# Nanobody substitutions against a Telluribacter DUF4174 protein

The target is a DUF4174 domain-containing protein from Telluribacter.

Target sequence: MWIALIMMVWAGQEAPSLQSRIERMIWKNRIVLVYAPEEESDLLRAQKDILTSQPAELTDRDIVVIECVKDRLSMKDQGYLIRQFQSKPEAFGVWLIGKDGDLKLQSEHPVSMDKLMGLIDSMPMRRAEMKRHN

Starting nanobody, numbered sequentially along the chain: QVQLVESGGGLVQAGGSLRLSCAASRSLSGSYRMGWYRQAPGKQRELVADIGSSGITAYADSVKGRFTIARDNAKNTAYLQMNSLKPEDTAVYYCNARGGDIVPFDLWGQGTQVTVSS

Structure prediction before any mutation:
């Protein structure tokens, strides 16, 4: 499932707007949004390696990864990133959006899996989810 | 204990504007979304718009470009600016505040009637 969403983001032109994608995920998914100014960014590669190292941990927490590269974004989506997330067009960025649609973390450097999972696992909604599965 | 106090509804001609307000009677803890659902007679309640604590919005497709939601966190208040109103916007509008990251809550206002005449 999440691998197919990543490939749809790269196809870009046929996908819904970034705003519409995020809106449809509220109360359903957590989102790790990753932005780079270019495809060959070392920071983008580092973040992707981190996120793909433990795919079960992402699935368990309903995390969707959205990867954005400046030159593949529409002008509408670039504007949305700047207005809503204070994105810097020439700098790497990563954001964690909670199921409530709230920004939980913002960084201009790659974020470790331990930091992402630790932050999510500290949230009361996540603790309630874990109780239901147990 | 916490009440959502709604205002701003009424009767307006098609093409007109209204502004709804919803204030929580005290500060709510943690991150939450605040906004409006609406229900017309014989229809299911539907999201109109809401806004999170960090400002991320969601809108129903039927209202995008016409309605704008805003939030004043210091006053625990949300505002819905409704422009270019149509008769199909006629409904009871219910304020909602919903949180899930600290203590789950789902609060509803009593509703305010919006009627758009042709």
């Amino acid at each position: 499932m999440w691998i197919a969403l990543i490939m749809m983001v790269w196809a870009g032109q046929e996908a819904p707007s970034l705003q519409s994608r995020i809106e449809r995920m509220i109360w359903k998914n957590r989102i790790v949004l990753v932005y780079a100014p270019e495809e060959e960014s070392d920071l983008l590669r580092a973040q992707k390696d981190i996120l793909t190292s433990q795919p079960a941990e992402l699935t368990d927490r309903d995390i969707v990864v959205i990867e954005c590269v400046k030159d593949r974004l529409s002008m509408k989506d670039q504007g949305y990133l700047i207005r809503q997330f204070q994105s810097k067009p020439e700098a790497f960025g990563v954001w964690l959006i909670g199921k409530d649609g709230d920004l939980k973390l913002q960084s201009e450097h790659p974020v470790s899996m331990d930091k992402l999972m630790g932050l999510i696992d500290s949230m009361p909604m996540r603790r309630a989810e874990m109780k239901r599965h147990n | 204990q916490v009440q959502l106090v709604e205002s701003g509804g009424g009767l307006v001609q098609a093409g007109g504007s209204l502004r709804l307000s919803c204030a929580a009677s005290r500060s709510l803890s943690g991150s939450y979304r605040m906004g409006w659902y609406r229900q017309a007679p014989g229809k299911q309640r539907e999201l109109v718009a809401d806004i999170g604590s960090s400002g991320i919005t969601a809108y129903a497709d039927s209202v995008k470009g016409r309605f704008t939601i805003a939030r004043d966190n210091a006053k625990n208040t949300a505002y819905l600016q409704m422009n270019s109103l149509k008769p199909e916007d006629t409904a009871v509008y219910y304020c909602n505040a919903r949180g899930g990251d600290i203590v789950p809550f789902d609060l509803w206002g009593q509703g305010t009637q919006v009627t758009v005449s042709s």

None of these nanobodies has been made or assayed; all structures and effects on binding are predictions.

## Design 1: S31P

S31, in the binder's CDR1, hydrogen bonds to target D100 and D102 and rests against D102. With proline in its place, predicted binding is essentially unchanged, and the starting nanobody remains the parent. P31 still touches target D102 but has no hydroxyl for hydrogen bonding, which suggests that the serine's bonds add little here.

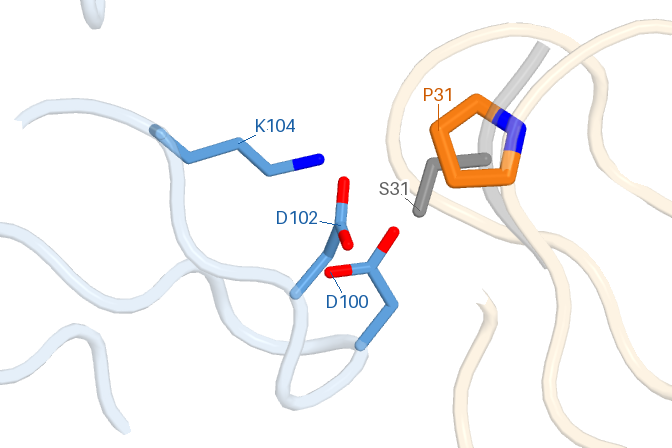
S31P, with the old side chain in gray, the new one in orange, and target D100, D102 and K104 in blue. Dashes in these pictures mark polar contacts in a single prediction; some don't hold up in repeat predictions, and the text doesn't count them.

## Design 2: D101Y

Tyrosine replaces D101 in the binder's CDR3, an acid lying close to the like charge of target D100. The predicted effect is strongly negative, and the substitution is dropped. The variant has no reliable placement on the target, so its contacts cannot be read. One possibility is that a bulky, neutral ring suits this site poorly, even though it removes a charge repulsion.

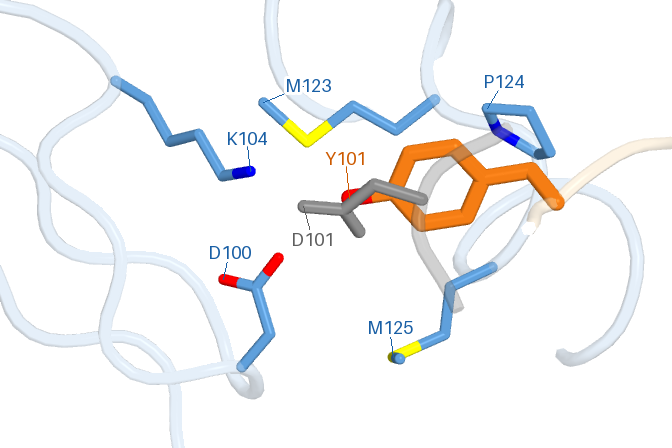
D101Y, overlaid on the parent's pose, with target D100, K104, M123, P124 and M125.

## Design 3: D101E

Binder D101, still beside target D100, becomes glutamate, which has the same charge and is longer by a methylene. Predicted binding is stronger, and this design becomes the parent.

E101 forms a salt bridge with target R30, hydrogen bonds to the backbone of K99, and lies against G98, K99, D100, K104, M123 and M125. Elsewhere, binder S31 gains a hydrogen bond to target K104 and binder I102 meets target M123, while binder I56 loses touch with target G101. The added length probably lets the carboxylate reach partners that aspartate cannot.

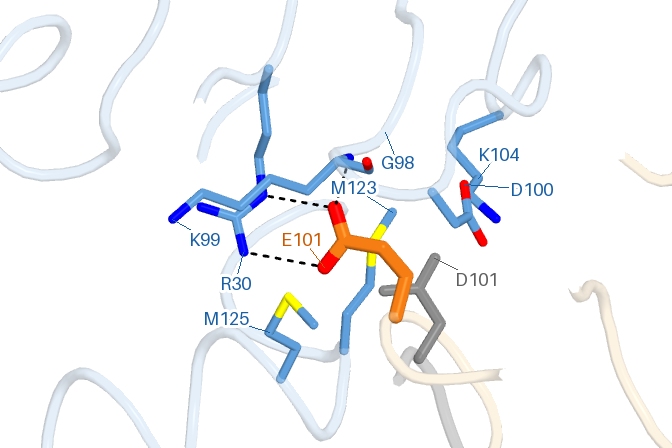
D101E among target R30, G98, K99, D100, K104, M123 and M125.

## Design 4: E101R

Arginine reverses the charge of binder E101, which pairs with target R30 and bonds to the K99 backbone. Predicted binding is much weaker, so the parent keeps its glutamate. No dependable pose emerges for the variant. A likely explanation is that arginine gives up the salt bridge and brings positive charge toward target R30 and K104.

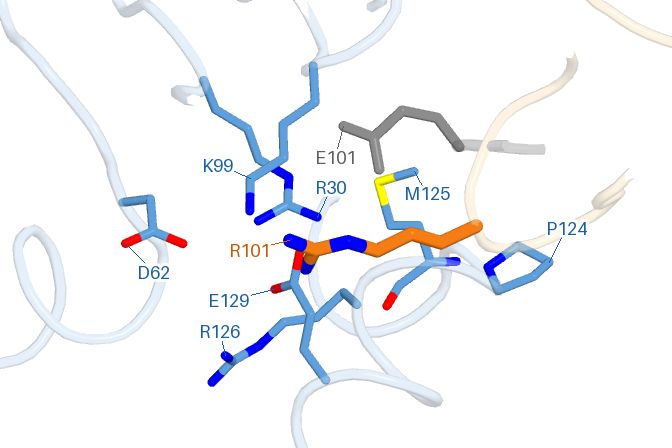
E101R, superimposed on the parent's pose, with target residues including R30, K99, M125 and R126.

## Design 5: G55D

G55, in the binder's CDR2, only grazes target Q84. Changing it to aspartate has a large negative predicted effect and is not carried forward.

D55 finds no lasting partner. Binder S31 loses its contacts with target D100, D102 and K104, although binder E101 gains a backbone hydrogen bond to target D100 and binder P104 meets target P124. An unpaired charge at position 55 may shift how the loops sit on the target, which would account for changes so far from the substitution.

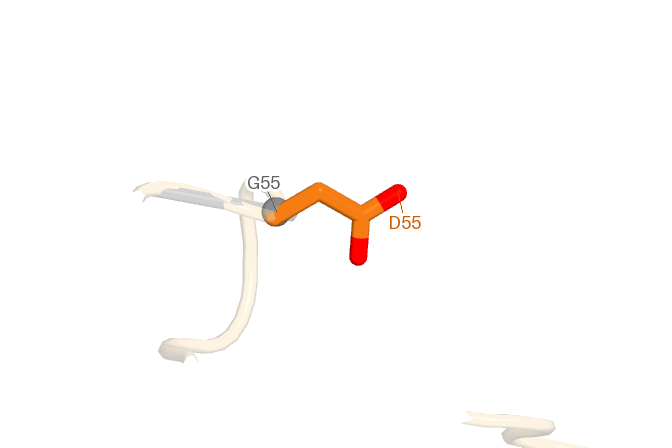
G55D, with the parent overlaid on the variant's pose and no target residue near enough to draw.

## Design 6: R98S

Binder R98, in CDR3, lies against target W27 and is shortened to serine. The result is far weaker predicted binding, and the parent stands. The variant cannot be placed with confidence, but serine is plausibly too short to cover the tryptophan ring as arginine does.

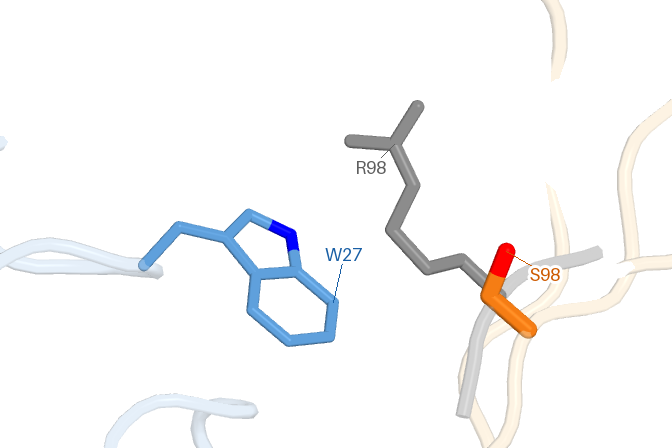
R98S beside target W27.

## Design 7: I102E

Glutamate replaces the binder's I102, a CDR3 residue in nonpolar contact with target M123. The predicted effect is positive, and I102E joins D101E in the parent.

E102 trades the methionine contact for a salt bridge with target K104, though it also sits near the negative charge of target D100. Binder E101 now meets D100 through a backbone hydrogen bond in place of packing, and binder S31 loses its bond to that residue. The new ion pair appears to outweigh the repulsion and the lost contacts.

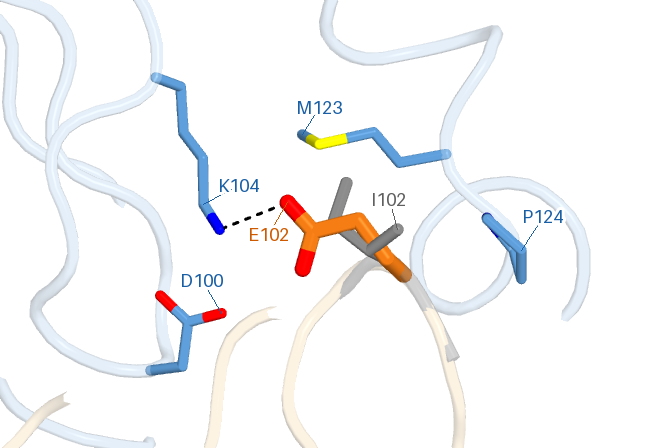
I102E with target D100, K104, M123 and P124.

## Design 8: E101Y

Binder E101 becomes tyrosine. In the parent, it pairs with target R30, hydrogen bonds with K99, D100 and M125, and touches G98, K104 and M123. Predicted binding is much weaker, and the substitution is discarded.

Y101 lies against target D100, K104, M123, P124 and M125 and hydrogen bonds to K104. The R30 salt bridge is gone, as is the one between binder E102 and target K104. The ring's packing and some gains elsewhere apparently cannot make up for these ion pairs.

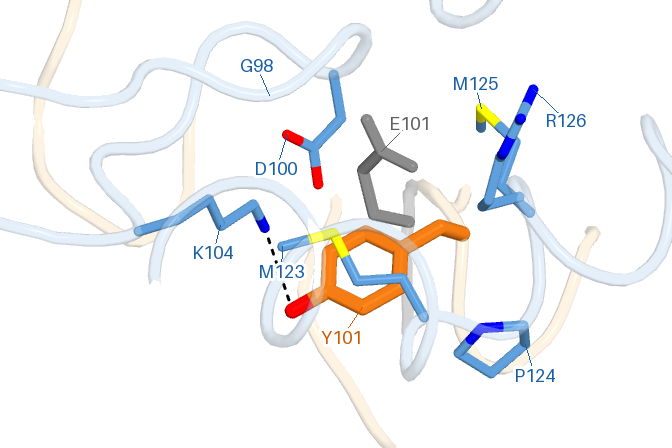
E101Y with target residues including D100, K104, M123, P124 and M125.

## Design 9: A58R

A58, in the binder's CDR2, touches target E23 and is replaced by arginine. The predicted effect is neutral, so the parent keeps alanine. R58 contacts target E23 and extends to I26, but forms no salt bridge with the glutamate. The extra contact may be too modest to repay the cost of ordering a long, flexible side chain.

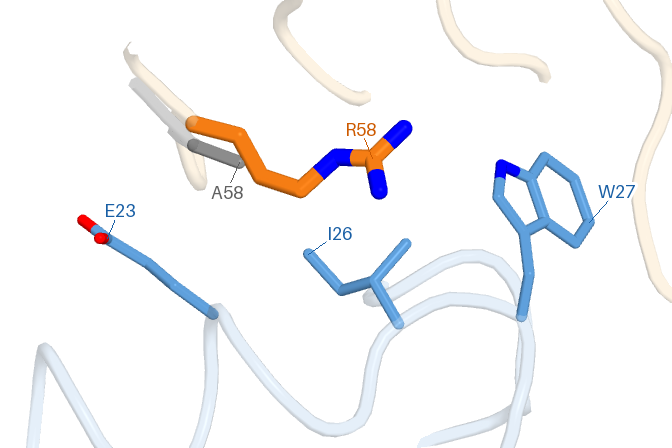
A58R near target E23, I26 and W27.

## Design 10: E101F

Phenylalanine takes the place of binder E101, the partner of target R30 and the K99 backbone. Predicted binding falls sharply, and glutamate stays. There is no trustworthy pose to inspect, but phenylalanine's side chain can form neither a salt bridge nor a conventional hydrogen bond. Taken with the aspartate, tyrosine and arginine results, this suggests that the site needs negative charge with enough reach.

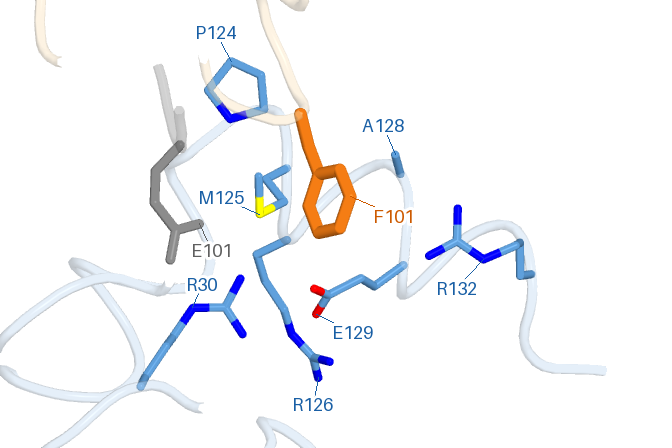
E101F, overlaid on the parent's pose, with target residues including R30, P124, M125 and R126.

## Design 11: R98M

Binder R98, which rests on target W27, is changed to methionine. Predicted binding holds about level, and the parent is retained. M98 preserves the tryptophan contact without carrying a charge. Since serine fares so poorly here, the requirement seems to be a side chain long enough to lie against the ring.

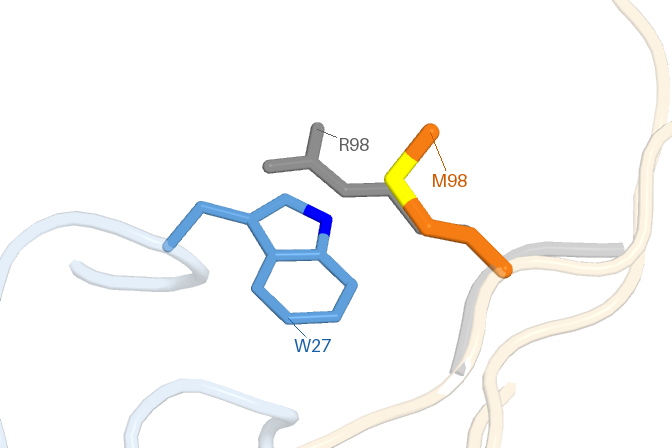
R98M beside target W27.

## Design 12: Y59K

Lysine replaces Y59, a binder CDR2 residue in marginal contact with target E23. There is no appreciable predicted effect, and the substitution is not kept. Despite its opposite charge, K59 makes no persistent contact with E23 or any other target residue, perhaps because this side chain points away from the interface.

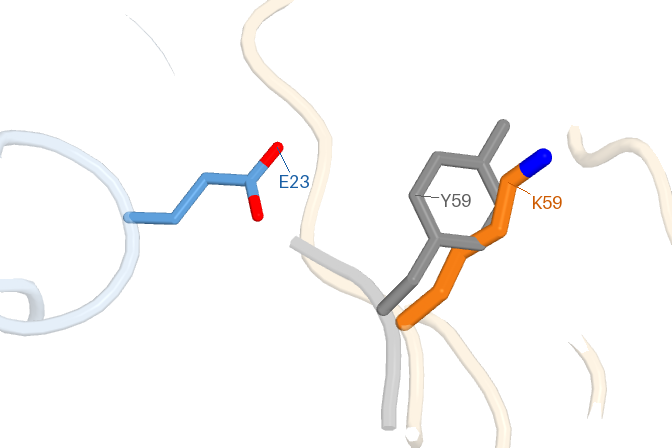
Y59K with target E23.

## Design 13: G55P

Binder G55, just brushing target Q84, becomes proline. Predicted binding is about the same, leaving the parent in place. P55 makes a similarly faint contact with Q84. Tolerance of so rigid a residue suggests that glycine's flexibility is dispensable, and that the trouble with aspartate comes from its charged side chain.

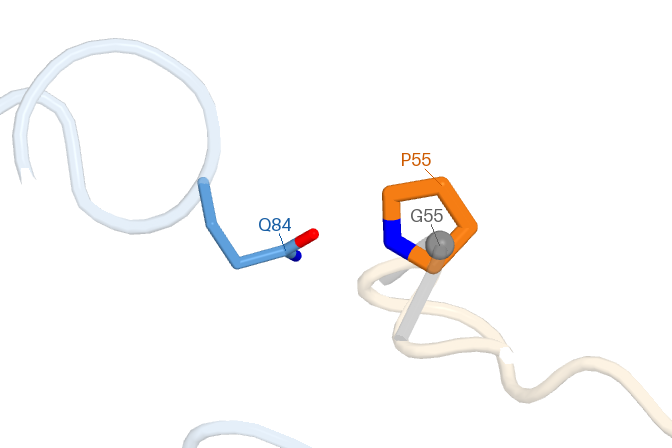
G55P next to target Q84.

## Design 14: Y59M

Methionine is substituted for binder Y59, which scarcely reaches target E23. The predicted effect is negligible, and tyrosine stays. M59 hydrogen bonds to E23 through its backbone, an interaction that needs no particular side chain. As with lysine, the identity of this residue seems to matter little.

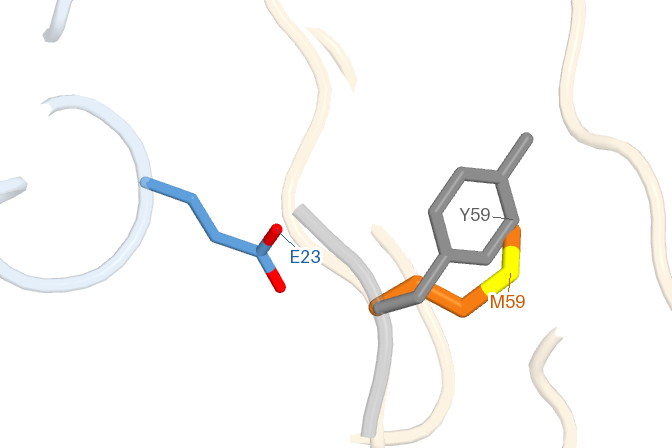
Y59M with target E23.

## Design 15: S54F

S54, in the binder's CDR2, hydrogen bonds to target Q84 and D102 through its backbone and to D102 through its hydroxyl. With phenylalanine here, predicted binding is stronger, and S54F is added to the parent.

F54 keeps the backbone bonds and settles against target Q84, F85, I97, D102 and L103. Nearby, binder T57 gains a hydrogen bond to target E23, while binder I56 and A58 lose their contacts with target F85 and E23, respectively. Covering the hydrophobic patch of F85, I97 and L103 is probably worth more than the lost hydroxyl bond.

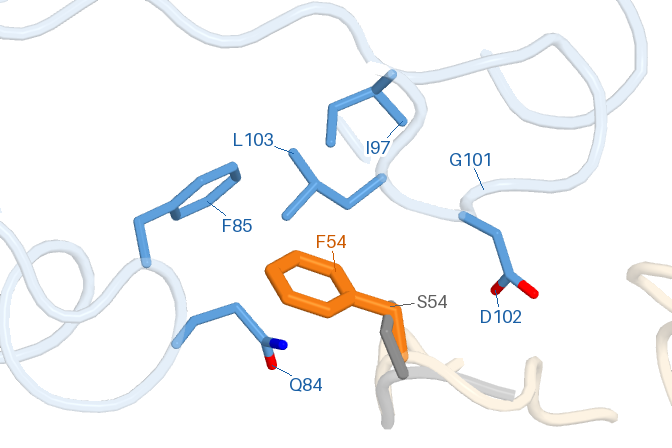
S54F with target Q84, F85, I97, G101, D102 and L103.

## Design 16: R33N

Asparagine replaces R33 in the binder's CDR1, which stretches across target I26, W27 and D100 and hydrogen bonds to the D100 backbone. The predicted effect is strongly negative, so arginine is retained.

N33 keeps the hydrogen bond and the W27 contact but no longer packs against I26 or D100. Binder F54 also loses its backbone bond to target D102, and binder E101 comes near the like charge of D100. New contacts from binder I56 to target I26 and from binder E102 to target K104 do not appear to compensate. Arginine's length, and perhaps its charge, may help seat the neighboring loops.

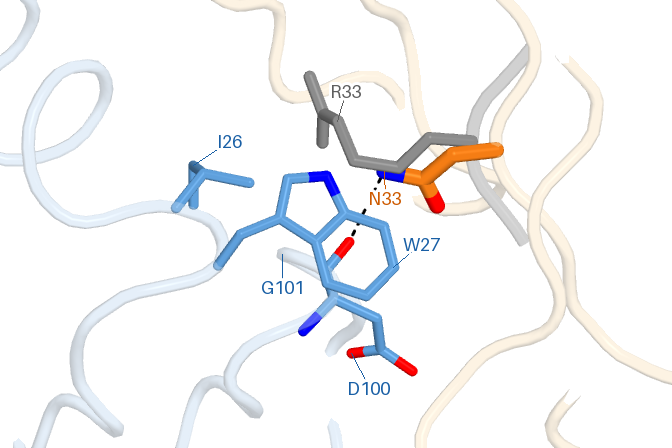
R33N with target I26, W27, D100 and G101.

## The best design and what the predictions favor

Design 15, carrying S54F, D101E and I102E, is the best overall. Its predicted binding is much stronger than that of the starting nanobody, and its interface is modelled with confidence.

Final sequence: QVQLVESGGGLVQAGGSLRLSCAASRSLSGSYRMGWYRQAPGKQRELVADIGSFGITAYADSVKGRFTIARDNAKNTAYLQMNSLKPEDTAVYYCNARGGEEVPFDLWGQGTQVTVSS

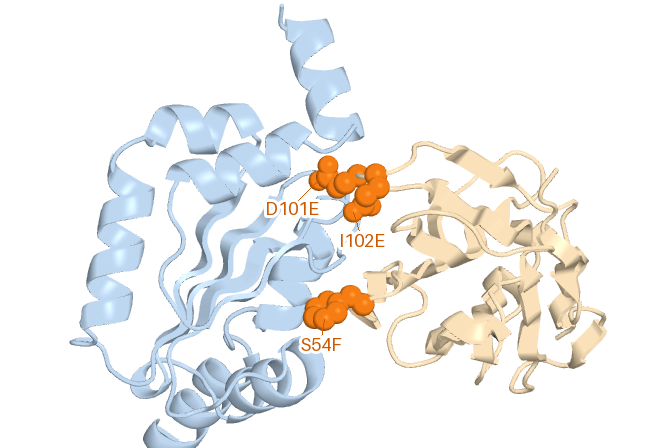
The whole final complex, with the target in pale blue, the binder in pale orange, and the S54F, D101E and I102E side chains as orange spheres.

In CDR3, the predictions favor glutamate at binder position 101, reaching target R30 and the K99 backbone, and glutamate at 102, pairing with target K104. In CDR2, they favor phenylalanine at 54, covering target F85, I97 and L103. Around target W27, they favor long side chains: arginine at binder position 33, and arginine or methionine at 98.

Binder positions 31, 58 and 59 tolerate the substitutions tried without gaining from them, and position 55 accepts proline. The predictions argue against aromatic or positive residues at 101, short side chains at 33 or 98, and aspartate at 55.